The binder covers a largely helical surface of the target, an MmcQ/YjbR family DNA-binding protein from Cytophagales. Acidic side chains mix with aromatic and aliphatic ones across this face, with a short loop at one edge. The binder is a 120-residue nanobody, numbered sequentially rather than by an antibody scheme.

Target sequence: MTNNQFAELVLSFEGVIEHAHFDRRAFKVDKKRIFTTLQESSQTANVRLSIEEQKIFCDYGPSIFPIPNKWGDQGWTTLDLAHLEKHLVLEILTSGYQLVFQK

Starting binder sequence: QVQLQESGGGLVQPGGSLRLSCTASESMDNIFNVGWYRQISGKERELVARIILSSGRTDYSDSVKGRFTITRDNTKNTVYLQMNSLKRGDTAVYYCNAFRWSGNKYRNIWGQGTQVTVSS

All structures and binding changes here are computed, not measured in the lab. Each variant is built on and compared with the template, the best design up to that point.

## Variant 1

If you tried R100G in the binder's CDR3, what would you anticipate for binding? An improvement is predicted, and R100G enters the template.

Neither side chain touches the target steadily, so direct contacts offer no explanation. Glycine may let the loop settle differently: neighboring Phe99 now reaches target Gln98, although binder Arg57 loses its salt bridge to target Glu91.

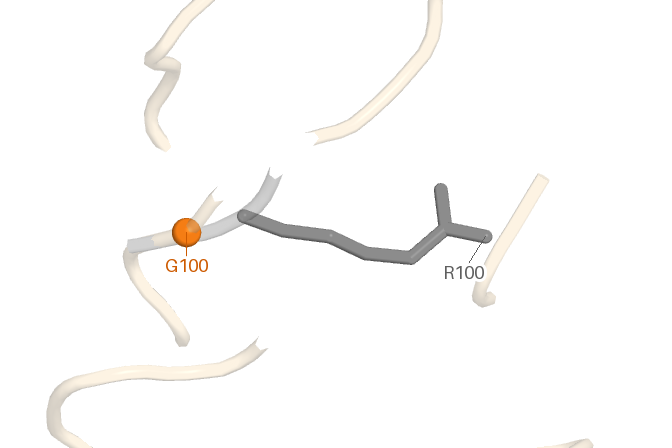
R100G, with no target residue near enough to draw; close-ups show old side chains in gray, new ones in orange and target residues in blue. Throughout, dashed lines are the polar contacts of just the one model drawn; some don't hold up in repeat predictions, and the text doesn't count them.

## Variant 2

Is binding enhanced by F32L/R50H/F99W/R107D? No, it is predicted to be greatly diminished, and no reliable pose emerges.

In the template, CDR1's Phe32 rests on target Leu90, and CDR3's Phe99 on target Phe13, Thr94, Tyr97 and Gln98. Resizing both could spoil the fit, while Asp107 would turn a salt bridge with target Glu14 into repulsion.

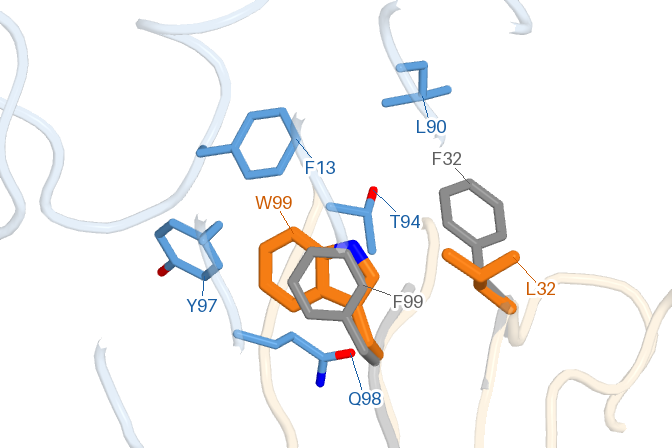
F99W and F32L overlaid on the template's pose, near target Phe13, Leu90, Thr94, Tyr97 and Gln98.

## Variant 3

Is R50Y/F99L worth making? Probably not; binding is predicted to fall steeply.

In CDR2, Tyr50 hydrogen-bonds to target Tyr60 and Glu91, whereas arginine only grazed Gln98 and Gln102. Binder Leu99 keeps target Phe13 and Thr94 but loses Tyr97 and Gln98. The missing ring plausibly outweighs the new bonds.

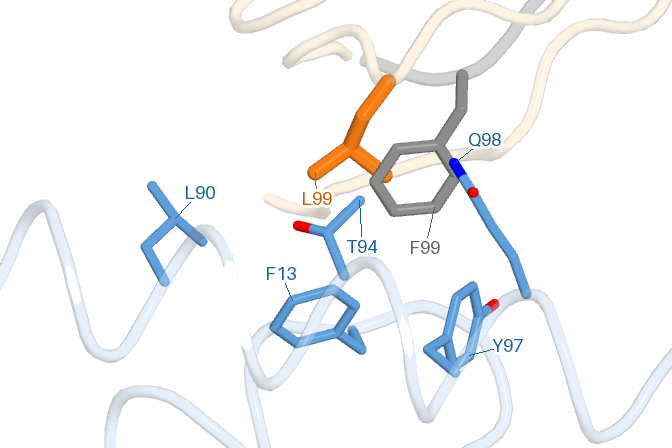
F99L beside target Phe13, Leu90, Thr94, Tyr97 and Gln98.

## Variant 4

What would you expect from R57D/D59N/F99T/K105I? A large predicted decline, with the binder's placement left uncertain.

CDR2's Arg57 pairs with target Glu53 in the template, so aspartate would bring like charges together. Binder Thr99 is also probably too small to cover the patch phenylalanine occupies.

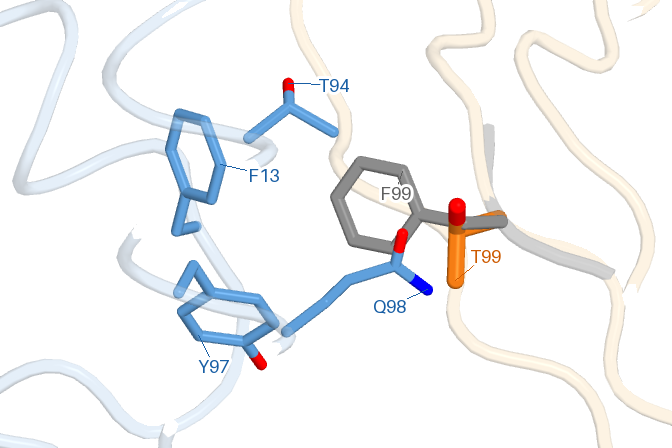
F99T overlaid on the template's pose, near target Phe13, Thr94, Tyr97 and Gln98.

## Variant 5

Does N33S/F99L/G100Q/G103N strengthen binding? No, the prediction is weaker binding, in a shifted pose.

CDR1's Asn33 hydrogen-bonded to target Gln98, but serine merely brushes Thr94. Binder Leu99 again misses target Tyr97 and Gln98. The two replaced glycines make no steady contact before or after, though losing them may stiffen CDR3.

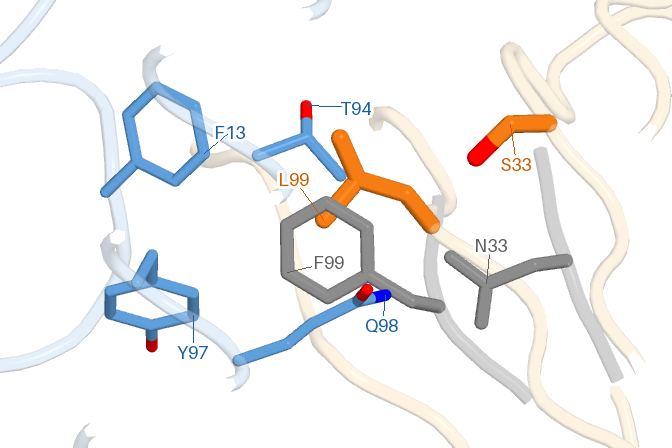
F99L and N33S beside target Phe13, Thr94, Tyr97 and Gln98.

## Variant 6

Would N108L pay off? Probably not; a drop in binding is predicted.

This CDR3 substitution trades a hydrogen bond to target Gln98 for packing against Tyr97, Gln98 and Phe101. Leucine suits aromatic neighbors, but binder Phe99 loses target Gln98 and binder Arg57 switches from target Glu53 to Glu91. On this template, the exchange apparently costs more than it returns.

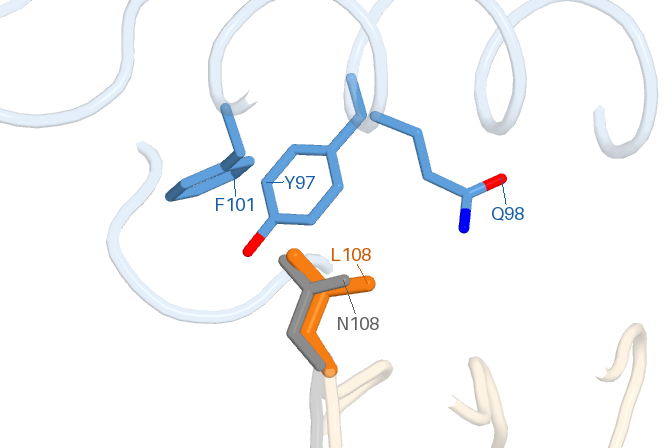
N108L beside target Tyr97, Gln98 and Phe101.

## Variant 7

What outcome would you anticipate for N33Y/N108L? A decline in predicted binding.

Binder Tyr33 keeps a hydrogen bond to target Gln98 and adds packing on it and Thr94. Binder Leu108 gives up its predecessor's hydrogen bond and touches target Gln98 and Phe101. The extra packing does not rescue the leucine here.

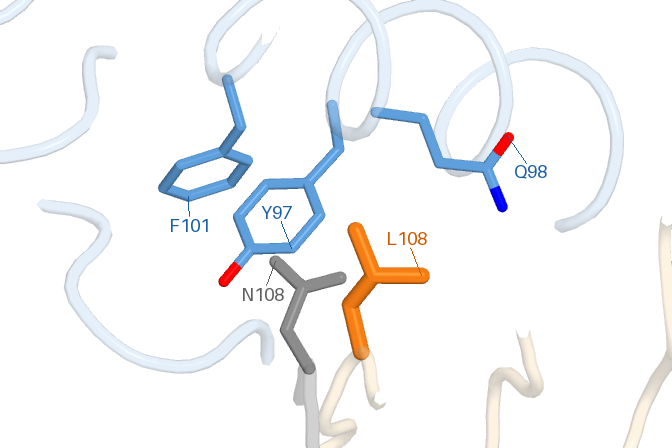
N108L with target Tyr97, Gln98 and Phe101.

## Variant 8

Is binding improved by R57F/D59K/F99W/N108S? No, it is predicted to be far weaker, with no dependable pose.

Binder Lys59 could complement target Glu53, but Phe57 removes the existing salt bridge to that residue. In CDR3, tryptophan may crowd the Phe99 site, and serine may fall short of target Gln98.

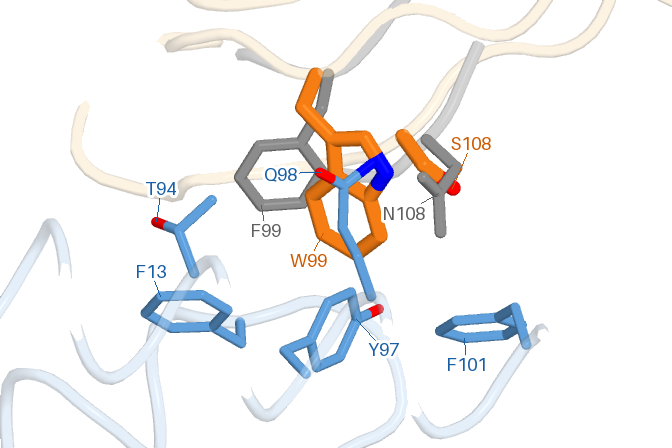
F99W and N108S overlaid on the template's pose, near target Phe13, Thr94, Tyr97, Gln98 and Phe101.

## Variant 9

Is R50L/K105Y a useful change? Probably not; a sharp fall in binding is predicted.

Binder Leu50 loses arginine's faint contacts. In CDR3, Tyr105 still lies against target Ser12 and Glu14 but lacks lysine's hydrogen bond to the Leu11 backbone. These small differences do not readily explain so large a loss.

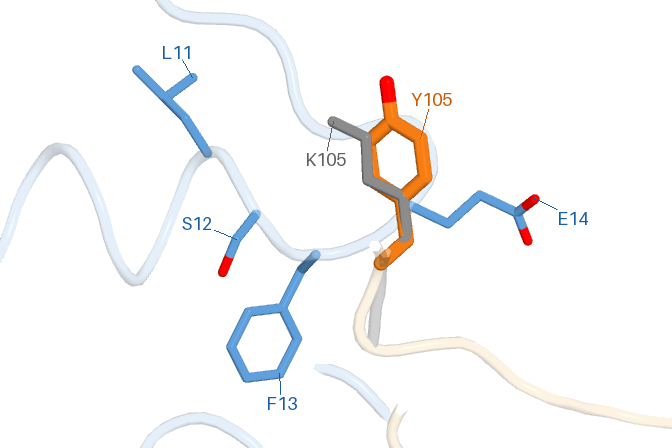
K105Y beside target Leu11, Ser12, Phe13 and Glu14.

## Variant 10

How would you expect R57H/N97E/Y106L/N108K to fare? Predicted binding declines greatly, and the pose is unresolved.

The template's Tyr106, in CDR3, packs against target Leu9, Ser12, Phe13 and Leu90 while its backbone bonds to Ser12 and Glu14. Leucine may not fill that space. Both asparagines that bond to target Gln98 are replaced too, as is the arginine paired with Glu53.

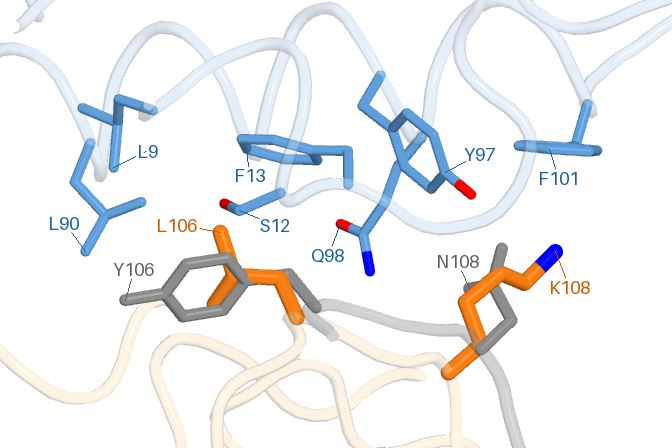
Y106L and N108K near target Leu9, Ser12, Phe13, Leu90, Tyr97, Gln98 and Phe101.

## Variant 11

Is binding enhanced by N30G/S54D/D59V/N108L? Yes, it is predicted to be, and all four substitutions join the template.

In CDR2, Asp54 hydrogen-bonds to target His87, where serine had no steady contact. Val59 removes a negative charge near target Glu53 and packs on Ile56. Binder Leu108 covers target Tyr97, Gln98 and Phe101, while position 30 remains out of contact. The pose shifts, bringing binder Phe32 onto target His87 and Glu91. Since N108L alone was unfavorable, its companions seem to matter.

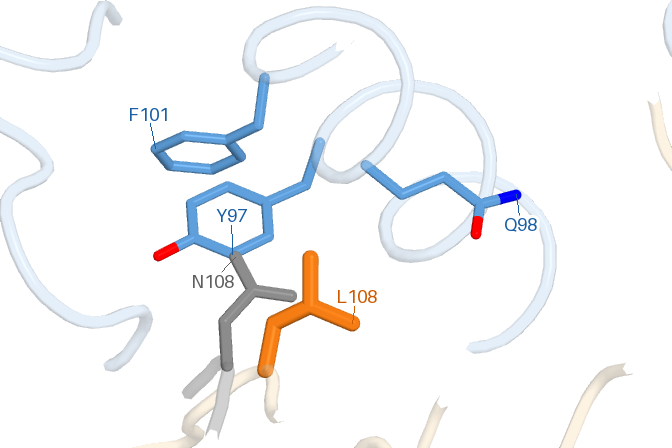
N108L near target Tyr97, Gln98 and Phe101.

## Variant 12

Is R57V/V59W/F99Q/R107K worth trying? Probably not; binding is predicted to fall heavily, and no convincing pose is found.

Binder Arg57 now bonds to target Tyr60 and Glu91, which valine cannot do. Trp59 may be too bulky beside target Ile56, and Gln99 puts a polar group on the aromatic patch. Their individual costs cannot be separated.

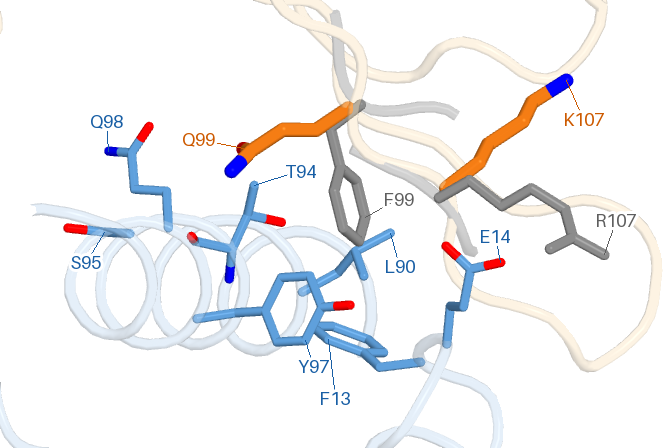
F99Q and R107K overlaid on the template's pose, near target Phe13, Glu14, Leu90, Thr94, Tyr97 and Gln98.

## Variant 13

What would you anticipate from K105A/R107K? Essentially no change in predicted binding, so the template stands.

Binder Lys107 preserves the salt bridge to target Glu14. Ala105 touches Glu14 but gives up target Ser12 and the hydrogen bond to Leu11, suggesting that those contacts are dispensable.

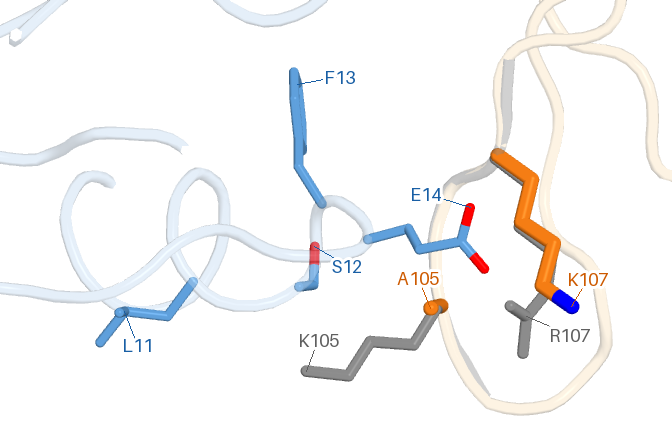
K105A and R107K beside target Leu11, Ser12, Phe13 and Glu14.

## Variant 14

Does F32S/R107H enhance binding? No, it is predicted to diminish it greatly.

Binder Ser32 loses all of phenylalanine's packing on target His87, Leu90 and Glu91, and the bond from binder Asp54 to His87 disappears. Binder His107 offers target Glu14 a hydrogen bond instead of a salt bridge. Either substitution could be costly.

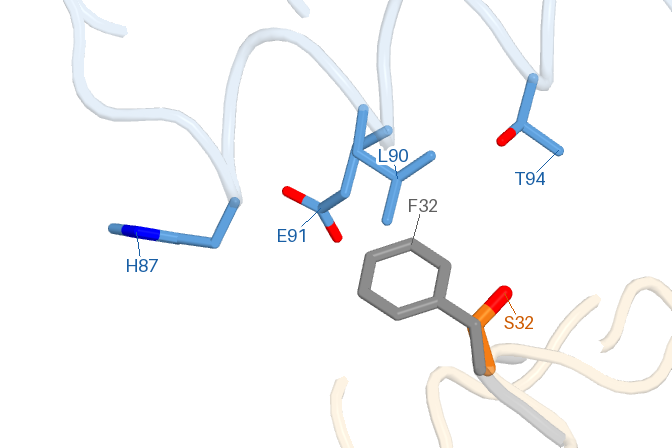
F32S beside target His87, Leu90, Glu91 and Thr94.

## Variant 15

Is N33Y/R50Y worth making? Probably, yes. A gain in binding is predicted, and both substitutions enter the template.

Binder Tyr33 packs on target Thr94, which asparagine scarcely reached. Binder Tyr50 exchanges a salt bridge with target Glu53 for packing and a hydrogen bond at Glu91. Each tyrosine appeared earlier in an unfavorable variant, so their value probably depends on the surrounding residues.

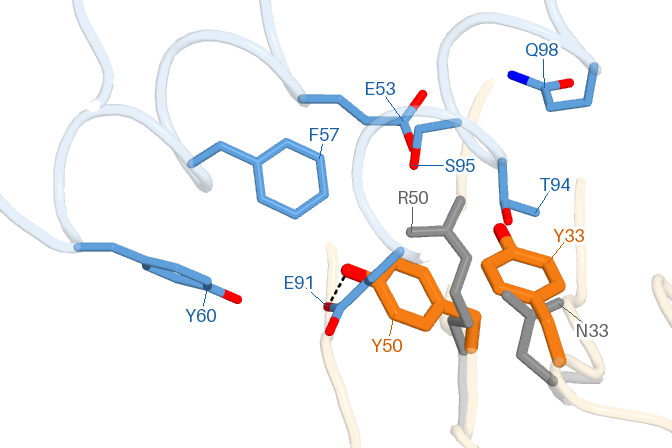
R50Y and N33Y near target Glu53, Phe57, Tyr60, Glu91, Thr94, Ser95 and Gln98.

## Variant 16

What would you expect of Y33W/R57L? Predicted binding is about the same, and the template is kept.

Binder Trp33 extends from target Thr94 to Ser95, while Leu57 loses arginine's bonds to target Tyr60 and Glu91. Binder Tyr37 gains a hydrogen bond to target Glu53. Gains may offset losses, or Arg57 may simply matter little here.

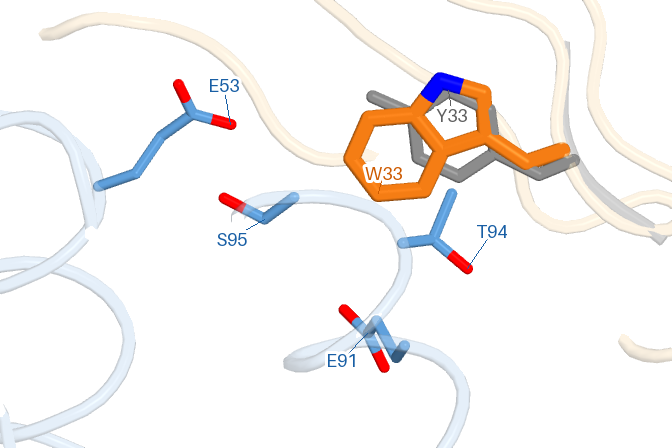
Y33W beside target Glu53, Glu91, Thr94 and Ser95.

## Variant 17

Is binding enhanced by Y33N/Y50R/D54S/L108N? No, it is predicted to be much diminished.

All four restore starting residues, and the pose shifts. Binder Asn33 and Asn108 regain hydrogen bonds to target Gln98, but these positions lose their packing on Thr94, Tyr97 and Phe101. The bonds to target Glu91 and His87 from binder positions 50 and 54 vanish. As a group, the displaced residues appear more valuable than the restored bonds.

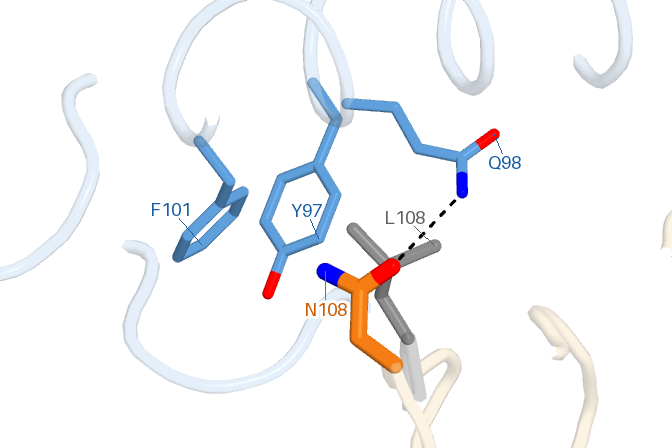
L108N beside target Tyr97, Gln98 and Phe101.

## What the target asks of a binder

The best design overall is variant 15, carrying N30G/N33Y/R50Y/S54D/D59V/R100G/N108L. It has a confidently modelled interface and is predicted to bind far better than the starting nanobody.

Final binder sequence: QVQLQESGGGLVQPGGSLRLSCTASESMDGIFYVGWYRQISGKERELVAYIILDSGRTVYSDSVKGRFTITRDNTKNTVYLQMNSLKRGDTAVYYCNAFGWSGNKYRLIWGQGTQVTVSS

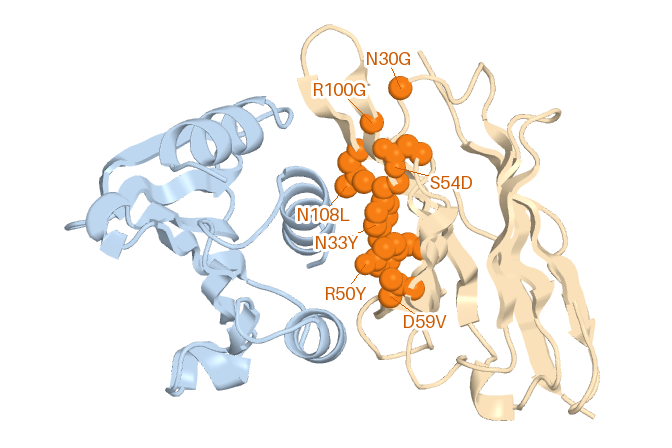
The final complex, with the target pale blue, the binder pale orange and side chains that differ from the start as orange spheres.

The predictions favor aromatic cover of the target's helical face: binder Phe99 on Phe13, Thr94 and Tyr97, binder Phe32 on His87, Leu90 and Glu91, and binder Tyr106 on Phe13 and Leu90. Every variant replacing one of these fares worse, although each also carries other substitutions.

Around this core, they favor a large aromatic at binder position 33 over target Thr94, tyrosine at 50 for Glu91, aspartate at 54 for His87 and valine at 59 for Ile56. Glycine at 100 helps without touching the target, and a positive charge at 107 suits target Glu14. Leucine at 108 fits target Tyr97 and Phe101, but is favored only alongside N30G/S54D/D59V. Binder positions 57 and 105 allow some latitude.

The predictions argue against shrinking or enlarging the core aromatics, placing acidic side chains next to target Glu14 or Glu53, and trading the final design's packing for more hydrogen bonds to Gln98.